# Side-chain changes in a nanobody against an AlpA family phage regulatory protein

The starting design is a 118-residue nanobody (VHH) modelled against an AlpA family phage regulatory protein from Pseudomonadota. All structures and binding outcomes here come from computation, with no experiment behind them.

Target sequence: MVSPLLRRPKVQSASGLSRSTLYLRISQGLWTKPVSLGGRSVAWPESEIMALNAARIAGLPNDEVRLLVKQLEAARSQIAKGVSSNEKAKL

Starting nanobody: EVQLVESGGGLVQPGGSLRLSCAASGYVESILFMGWYRQAPGKGREFVAAITRSGATAYADSVKGRFTISRDNSKNTVYLQMNSLRAEDTAVYYCAALRFGPGFIRYWGQGTQVTVSS

Predicted structure:
Amino acid sequence: MVSPLLRRPKVQSASGLSRSTLYLRISQGLWTKPVSLGGRSVAWPESEIMALNAARIAGLPNDEVRLLVKQLEAARSQIAKGVSSNEKAKL
Amino acid sequence: EVQLVESGGGLVQPGGSLRLSCAASGYVESILFMGWYRQAPGKGREFVAAITRSGATAYADSVKGRFTISRDNSKNTVYLQMNSLRAEDTAVYYCAALRFGPGFIRYWGQGTQVTVSS
């Protein structure tokens, strides 16, 4: 099962982040980089937004948030190679 | 559930080395990353190092260059190689695992004492 892709305005409303804060967090490794939709269009998987929100709610230190971001981005490669069952179990 | 079993703690002289191990068992497929925290007497528990399933690592600034975390995926085991040990590294070292779904669940080992003293 592949997560819906959300454009930046929905990511902002779901996360509570301003545009500038979202991109600052990306630059700090505290948010995943967007995926390309083609052309200049980008989006984020909803499952990543949910995980990153949960990390902030749980108070994970920044070092662990950066590891979570790396793991979430690595999981994208698993989707691209074909999906085994239980995609949610891989987060 | 996830169970964590630590080993490798002990007494060592300043400048010495120790290698900690932590083996995970049980429902290990949902573990995002494993690592180490430490707690010195009278202080809070602090992050030391962690490693993801894909091999990405993070270290606290106080241990960078001296400690190395690694994992053996076939054994669900992580290792902390601690070199150039200092008195300030004296603490109980806790293995930790972070699982997602739903929410975050952190599992702790029982801790292993590391004492750096002459």
């Amino acid at each position: 099962m592949v997560s819906p892709l959300l454009r930046r305005p929905k990511v902002q409303s779901a996360s509570g982040l301003s545009r500038s804060t979202l991109y600052l967090r990306i630059s700090q490794g505290l948010w995943t980089k967007p995926v390309s939709l083609g052309g200049r269009s980008v989006a984020w998987p909803e499952s990543e937004i949910m995980a990153l929100n949960a990390a902030r709610i749980a108070g994970l230190p920044n070092d662990e948030v950066r590891l979570l971001v790396k793991q979430l981005e690595a999981a994208r490669s698993q989707i691209a190679k074909g999906v085994s069952s239980n995609e949610k179990a891989k987060l | 559930e996830v169970q964590l079993v630590e080993s490798g703690g002990g007494l060592v002289q300043p400048g010495g080395s120790l290698r900690l191990s932590c083996a995970a068992s049980g429902y290990v497929e949902s573990i995002l990353f494993m690592g180490w925290y430490r707690q010195a007497p009278g202080k809070g528990r602090e992050f030391v190092a962690a490693i993801t399933r894909s091999g990405a690592t993070a270290y606290a600034d106080s241990v960078k260059g001296r400690f190395t975390i690694s994992r053996d995926n076939s054994k669900n085991t992580v290792y902390l190689q601690m070199n150039s040990l200092r008195a300030e590294d004296t603490a109980v070292y806790y293995c930790a695992a972070l699982r997602f779904g739903p929410g975050f669940i952190r599992y702790w080992g029982q801790g292993t004492q590391v004492t750096v003293s002459s």

Residues are numbered sequentially along each chain, without an antibody numbering scheme. The nanobody sits against a largely helical face of the target. Its F33 in CDR1 rests on target E64 and L67, while in CDR2, T52 and A58 meet target L67 and A56 meets target K70. Framework Y37 hydrogen-bonds to target E64, and F47 lies against target D63 and E64. In CDR3, L98 touches target L60, F100 touches target A51, F104 covers target A54, A55, A58 and L60, and R106 forms a salt bridge with target E64.

Each step makes changes to the nanobody in the best design so far and is compared with that design.

## Step 1: F33H + T52Y

With F33H + T52Y, predicted affinity falls sharply. Both original residues rest on target L67, with F33 also against target E64, and the variant has no reliable pose. A more polar ring at 33 or a much bulkier residue at 52 could disturb this packing. The starting design is retained.

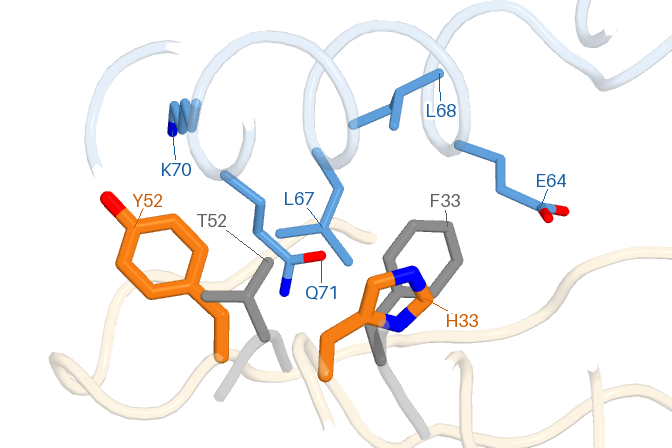
T52Y and F33H are shown with target E64, L67, L68, K70 and Q71, with old side chains in gray, new ones in orange and target residues in blue. Here and below, any dashes link polar atoms that lie close in one sampled model; some don't hold up in repeat predictions, and the text doesn't count them.

## Step 2: S30P + L98Y

S30P + L98Y brings a large fall in predicted affinity and is dropped. S30 in CDR1 has no stable contact, whereas L98 lies against target L60. No dependable pose emerges. Tyrosine may crowd the leucine contact, although proline could also reshape CDR1.

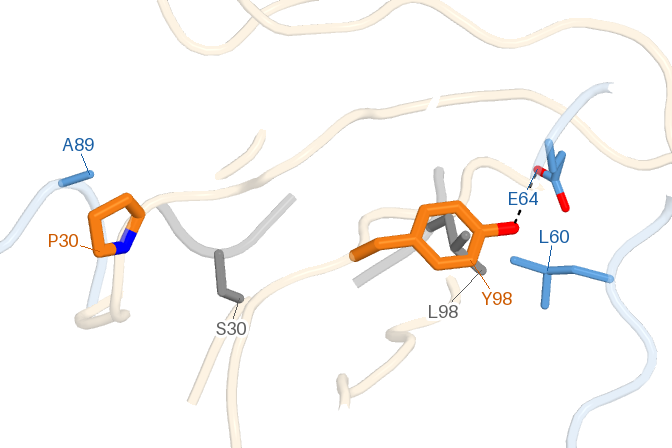
L98Y and S30P appear with target L60, E64 and A89.

## Step 3: R53K + L98F

Predicted affinity falls steeply with R53K + L98F, and the variant cannot be placed with confidence. R53 in CDR2 only grazes target Q71, and lysine preserves its charge. Suspicion therefore rests on a second aromatic replacing L98 beside target L60, though neither change is tested alone. Neither is kept.

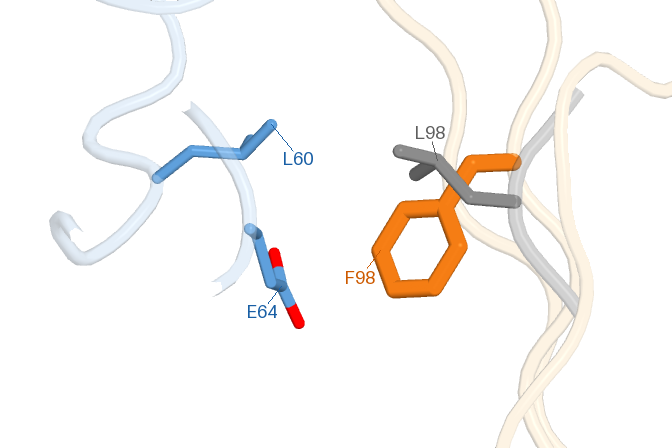
L98F is drawn beside target L60 and E64.

## Step 4: F33M + T57E

F33M + T57E leaves predicted affinity about the same. Flexible, nonpolar methionine preserves the packing of F33 on target E64 and L67 and also reaches target L68. In CDR2, T57 brushes target L67 and K70, and glutamate brushes only L67. Nanobody S54 gains a backbone hydrogen bond to target Q71, but with no net benefit the starting design stays.

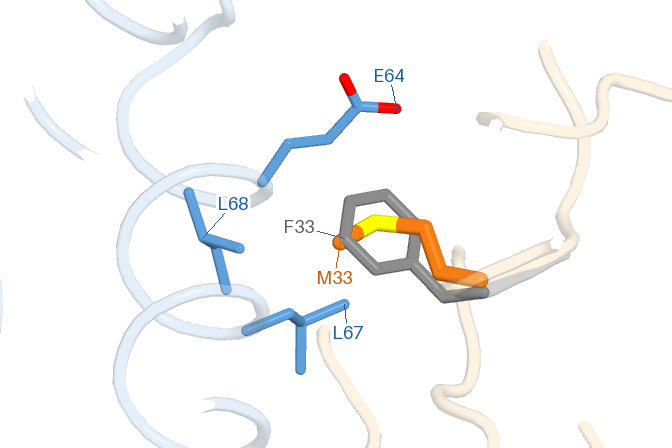
F33M is shown against target E64, L67 and L68.

## Step 5: A58E + F100Y

With A58E + F100Y, predicted affinity rises. Where nanobody A58 touches only target L67, glutamate lies along target D63, R66 and L67 and forms a salt bridge with target K70. It also brings its negative charge close to that of D63. Y100 keeps the contact with target A51 and adds target L91. The salt bridge and wider packing plausibly outweigh the repulsion, though the credit cannot be divided. This becomes the best design so far.

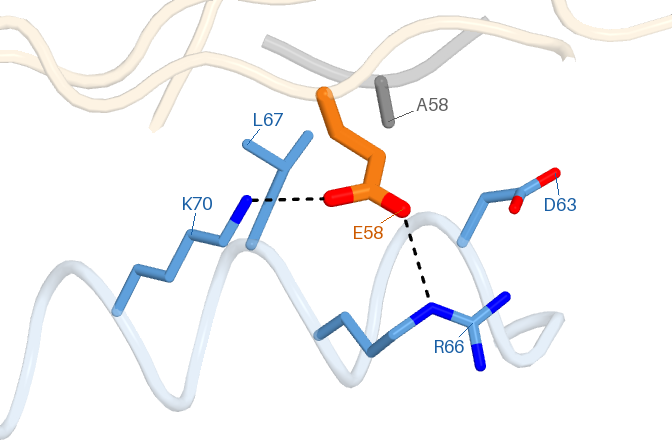
A58E is drawn among target D63, R66, L67 and K70.

## Step 6: S54T + G101R

Predicted affinity holds level after S54T + G101R. In the best design so far, nanobody S54 hydrogen-bonds to target Q71 through both backbone and side chain. Threonine, which also carries a hydroxyl, keeps the side-chain bond only. Position 101 in CDR3 makes no lasting contact as glycine or arginine. The pair is not adopted.

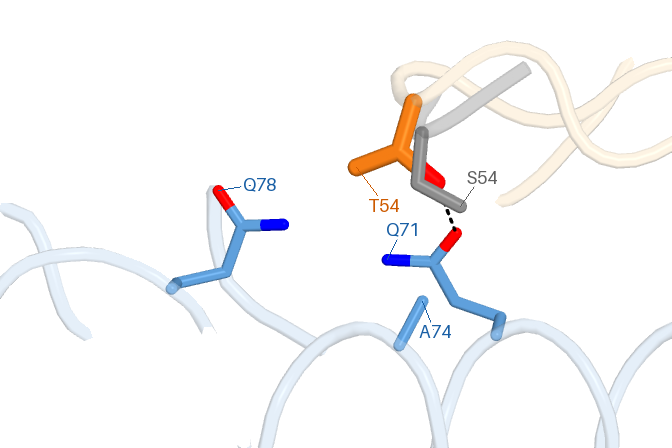
S54T appears with target Q71, A74 and Q78.

## Step 7: L98P + R106Q

L98P + R106Q makes predicted affinity fall a long way, and it is discarded. The changes replace the leucine against target L60 and the arginine paired with target E64, leaving no trustworthy pose. Proline constrains the backbone and neutral glutamine cannot form a salt bridge, so either could be responsible.

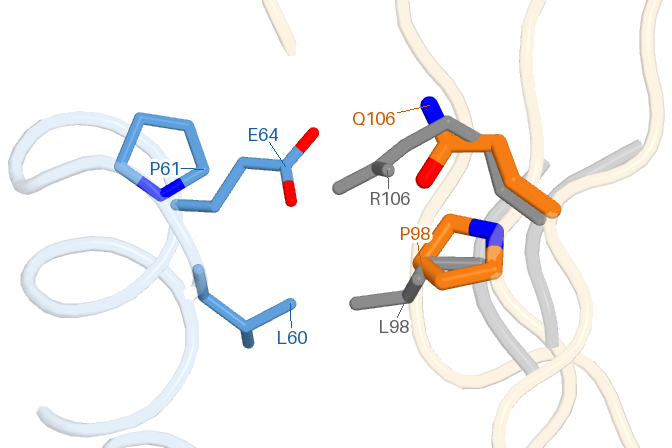
R106Q and L98P are laid onto the earlier design's pose, with target L60, P61 and E64.

## Step 8: L32I + Y100K

L32I + Y100K makes little difference to predicted affinity. L32 in CDR1 touches target L68, Q71 and L91, of which isoleucine keeps only Q71. Lysine gives up the packing of Y100 on target A51 and L91, and nanobody F104 loses target A58. The contacts do not explain why these losses cost so little. The step 5 design stands.

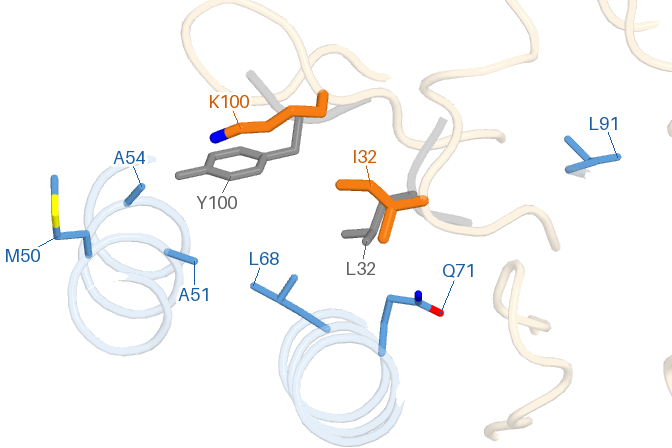
Y100K and L32I are shown with target M50, A51, A54, L68, Q71 and L91.

## Step 9: L32V + A56L

Predicted affinity rises with L32V + A56L. Leucine at 56 extends the alanine's contact with target K70 to Q71, probably covering the nonpolar stems of those side chains. The smaller V32 retains target L91 but releases L68 and Q71. Nanobody F33 and F104 now both reach target L68, while E58 loses target R66 and F104 loses target A58. Shortening residue 32 may let its neighbours settle closer, but the effects are not separated. Both changes are carried forward.

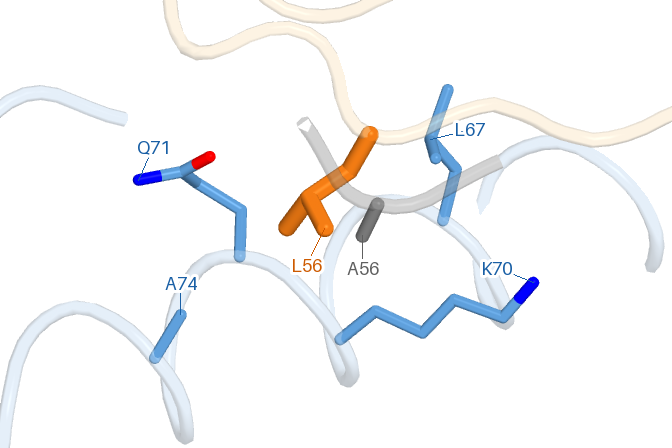
A56L is drawn with target L67, K70, Q71 and A74.

## Step 10: F33M + F104H

A large fall in predicted affinity follows F33M + F104H, which is set aside. M33 keeps target E64 and L67 but loses L68. H104 holds none of the phenylalanine's contacts with target A54, A55, L60 and L68. The pose shifts, separating nanobody V32 from target L91 and L56 from target Q71, and breaking a backbone hydrogen bond from T57 to target K70. Since F33M is tolerated in step 4, polar histidine on a hydrophobic patch is the likelier cause.

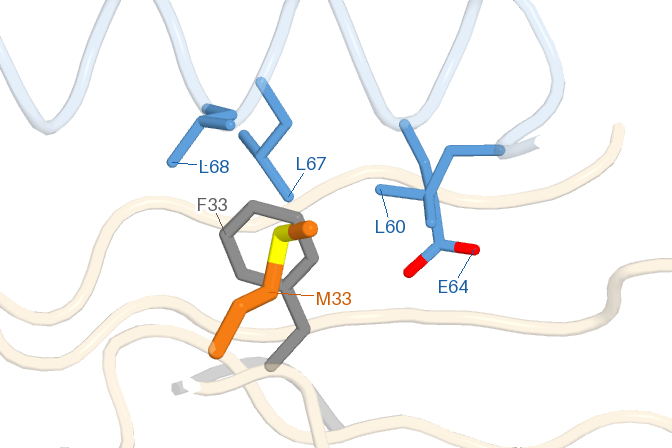
F33M appears with target L60, E64, L67 and L68.

## Step 11: S54R + L56I

S54R + L56I causes predicted affinity to fall. Arginine lies against target Q71 and A74 but lacks the serine's hydrogen bond to Q71. Isoleucine, branched nearer the backbone than leucine, keeps target K70 and trades Q71 for L67. Nanobody F33 also loses target L68, and Y100 loses target L91. An altered fit around Q71 may account for the decline, and the step 9 design remains.

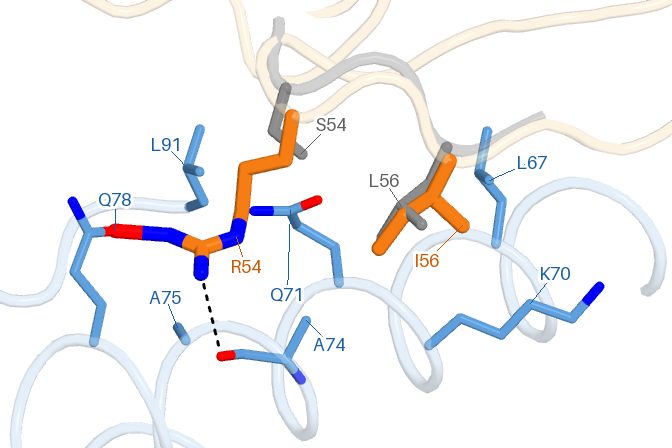
L56I and S54R are shown with target L67, K70, Q71, A74, A75, Q78 and L91.

## Step 12: G103L + R106F

Under G103L + R106F, predicted affinity falls heavily, and no convincing pose is found. G103 in CDR3 only skims target A54, but leucine there could restrict or crowd the loop. Phenylalanine cannot replace the salt bridge from R106 to target E64. Both changes are left behind.

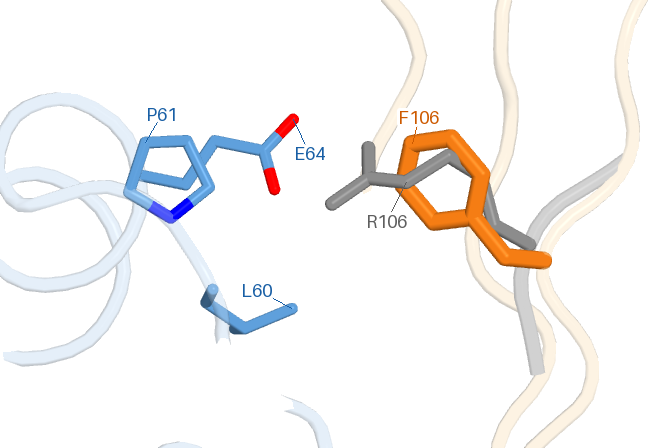
R106F is laid onto the earlier design's pose, beside target L60, P61 and E64.

## Step 13: S54T + G101R

S54T + G101R, now made in the step 9 design, again leaves predicted affinity essentially unchanged. Threonine preserves the serine's hydrogen bond to target Q71, and position 101 still has no stable partner. Either small hydroxyl residue appears adequate at 54, and the best design so far is unaltered.

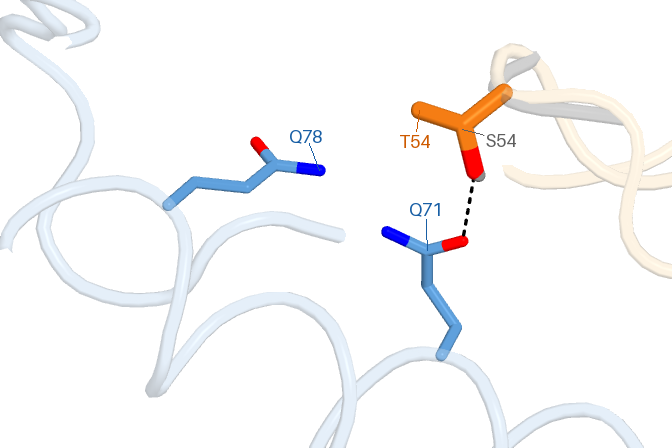
S54T is drawn with target Q71 and Q78.

## Step 14: F33Y + S54I

Predicted affinity falls with F33Y + S54I. Tyrosine stays on target E64 and L67 and adds a hydrogen bond to E64, but loses L68. Isoleucine replaces the serine's hydrogen bond to target Q71 with simple packing, while nanobody F104 regains target A58. The new contacts apparently fail to offset the lost ones, and the pair is dropped.

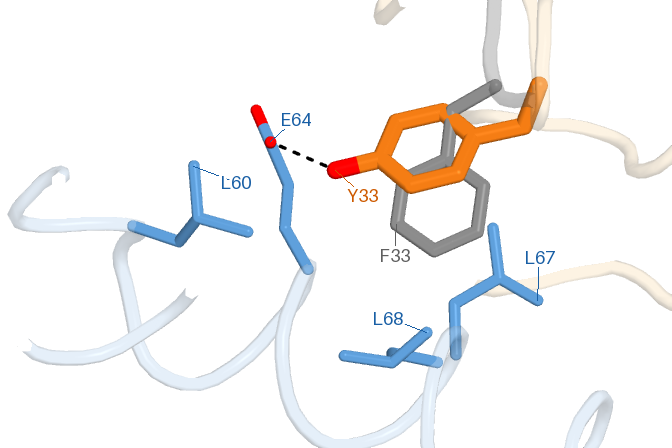
F33Y is shown among target L60, E64, L67 and L68.

## Step 15: I31A + F104M

For I31A + F104M, predicted affinity falls. Alanine removes the faint contact of I31 in CDR1 with target L91. M104 covers target A54, A55 and A58 but leaves L60 and L68, suggesting that a broad ring spans this patch better. Nanobody V32 and Y100 also lose target L91, and S54 loses its hydrogen bond to target Q71. Neither change is retained.

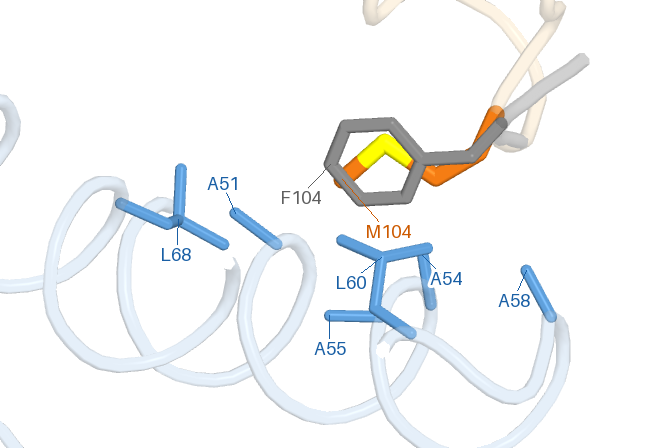
F104M appears with target A51, A54, A55, A58, L60 and L68.

## Step 16: E29A + I105T

E29A + I105T has no clear effect on predicted affinity. Neither position 29 in CDR1 nor 105 in CDR3 holds a steady contact before or after, which probably explains the tolerance. The step 9 design continues.

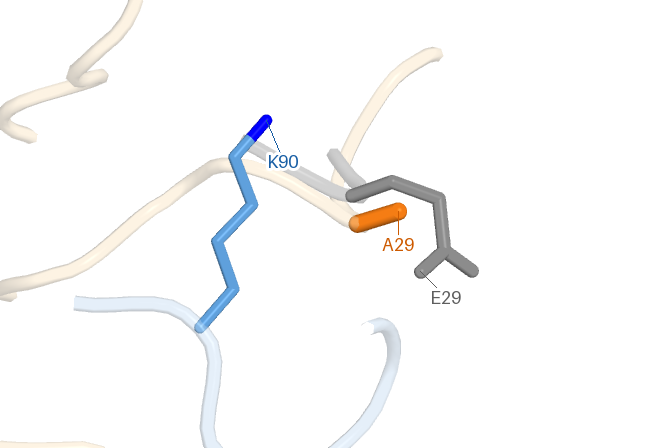
E29A is drawn with target K90.

## Step 17: V32W + R106K

With V32W + R106K, predicted affinity falls substantially. Tryptophan leaves the valine's partner, target L91, for target L68 and L72, and nanobody Y100 loses L91 too. Lysine preserves the salt bridge to target E64. The bulky ring may disrupt local packing, or arginine may offer a geometry that lysine cannot match. The variant is not kept.

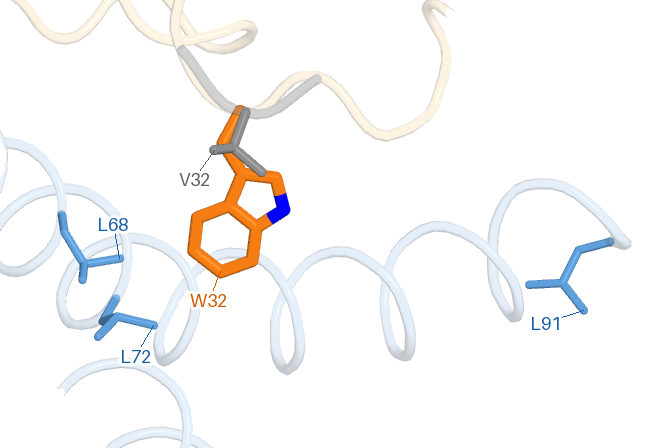
V32W is shown with target L68, L72 and L91.

## Step 18: L56V + Y100L

L56V + Y100L produces a fall in predicted affinity. Like isoleucine, valine at 56 meets target L67 and K70 but misses Q71. L100 loses target A51 and only grazes L91. Nanobody F33 and F104 lose target L68 and E58 loses target D63, although F104 regains target A58. Because lysine at 100 is tolerated in step 8, the shorter reach at 56 may matter more. The pair is not adopted.

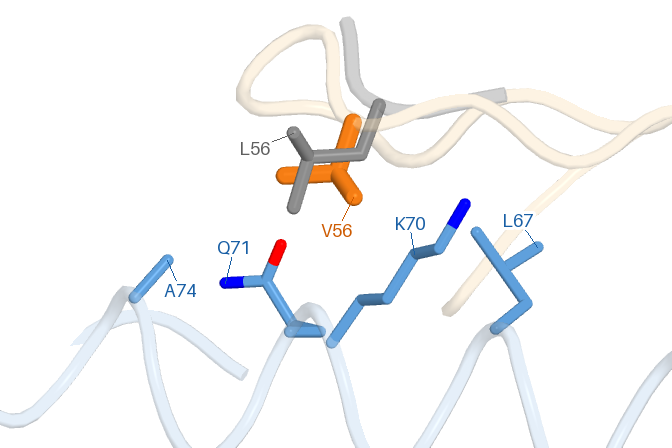
L56V appears with target L67, K70, Q71 and A74.

## What the predictions favor

The best design overall is that of step 9, carrying L32V + A56L + A58E + F100Y. Its predicted affinity is far above that of the start, and its modelled interface is moderately confident.

Final nanobody: EVQLVESGGGLVQPGGSLRLSCAASGYVESIVFMGWYRQAPGKGREFVAAITRSGLTEYADSVKGRFTISRDNSKNTVYLQMNSLRAEDTAVYYCAALRYGPGFIRYWGQGTQVTVSS

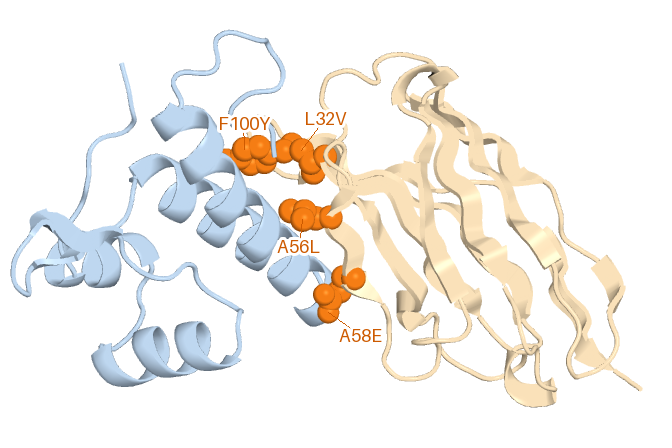
The whole final complex is shown with the target in pale blue, the nanobody in pale orange and the side chains that differ from the start as orange spheres.

Because every step pairs its changes, preferences at single positions are inferences. The predictions favor nonpolar cover for target A54, A55, L60, L67 and L68, supplied by nanobody F33, L98 and F104, with methionine tolerated at 33 in one pairing. Target E64 is served by a salt bridge from R106, a hydrogen bond from Y37 and packing from F47.

Around target K70 and Q71, the predictions favor glutamate at nanobody position 58 to pair with the lysine, leucine at 56 to span both residues, and serine or threonine at 54 to hydrogen-bond to the glutamine, as T52 also does. Valine at 32 and tyrosine at 100 meet target L91, although the tyrosine does not appear essential. Like charges remain close between nanobody E58 and target D63, and between nanobody R53 and target K90.

Nanobody positions 29, 101 and 105 tolerate the changes tried. The predictions argue against aromatics or proline at 98, replacing R106 or F104, histidine or tyrosine at 33, tyrosine at 52, tryptophan at 32, arginine or isoleucine at 54, and isoleucine or valine at 56.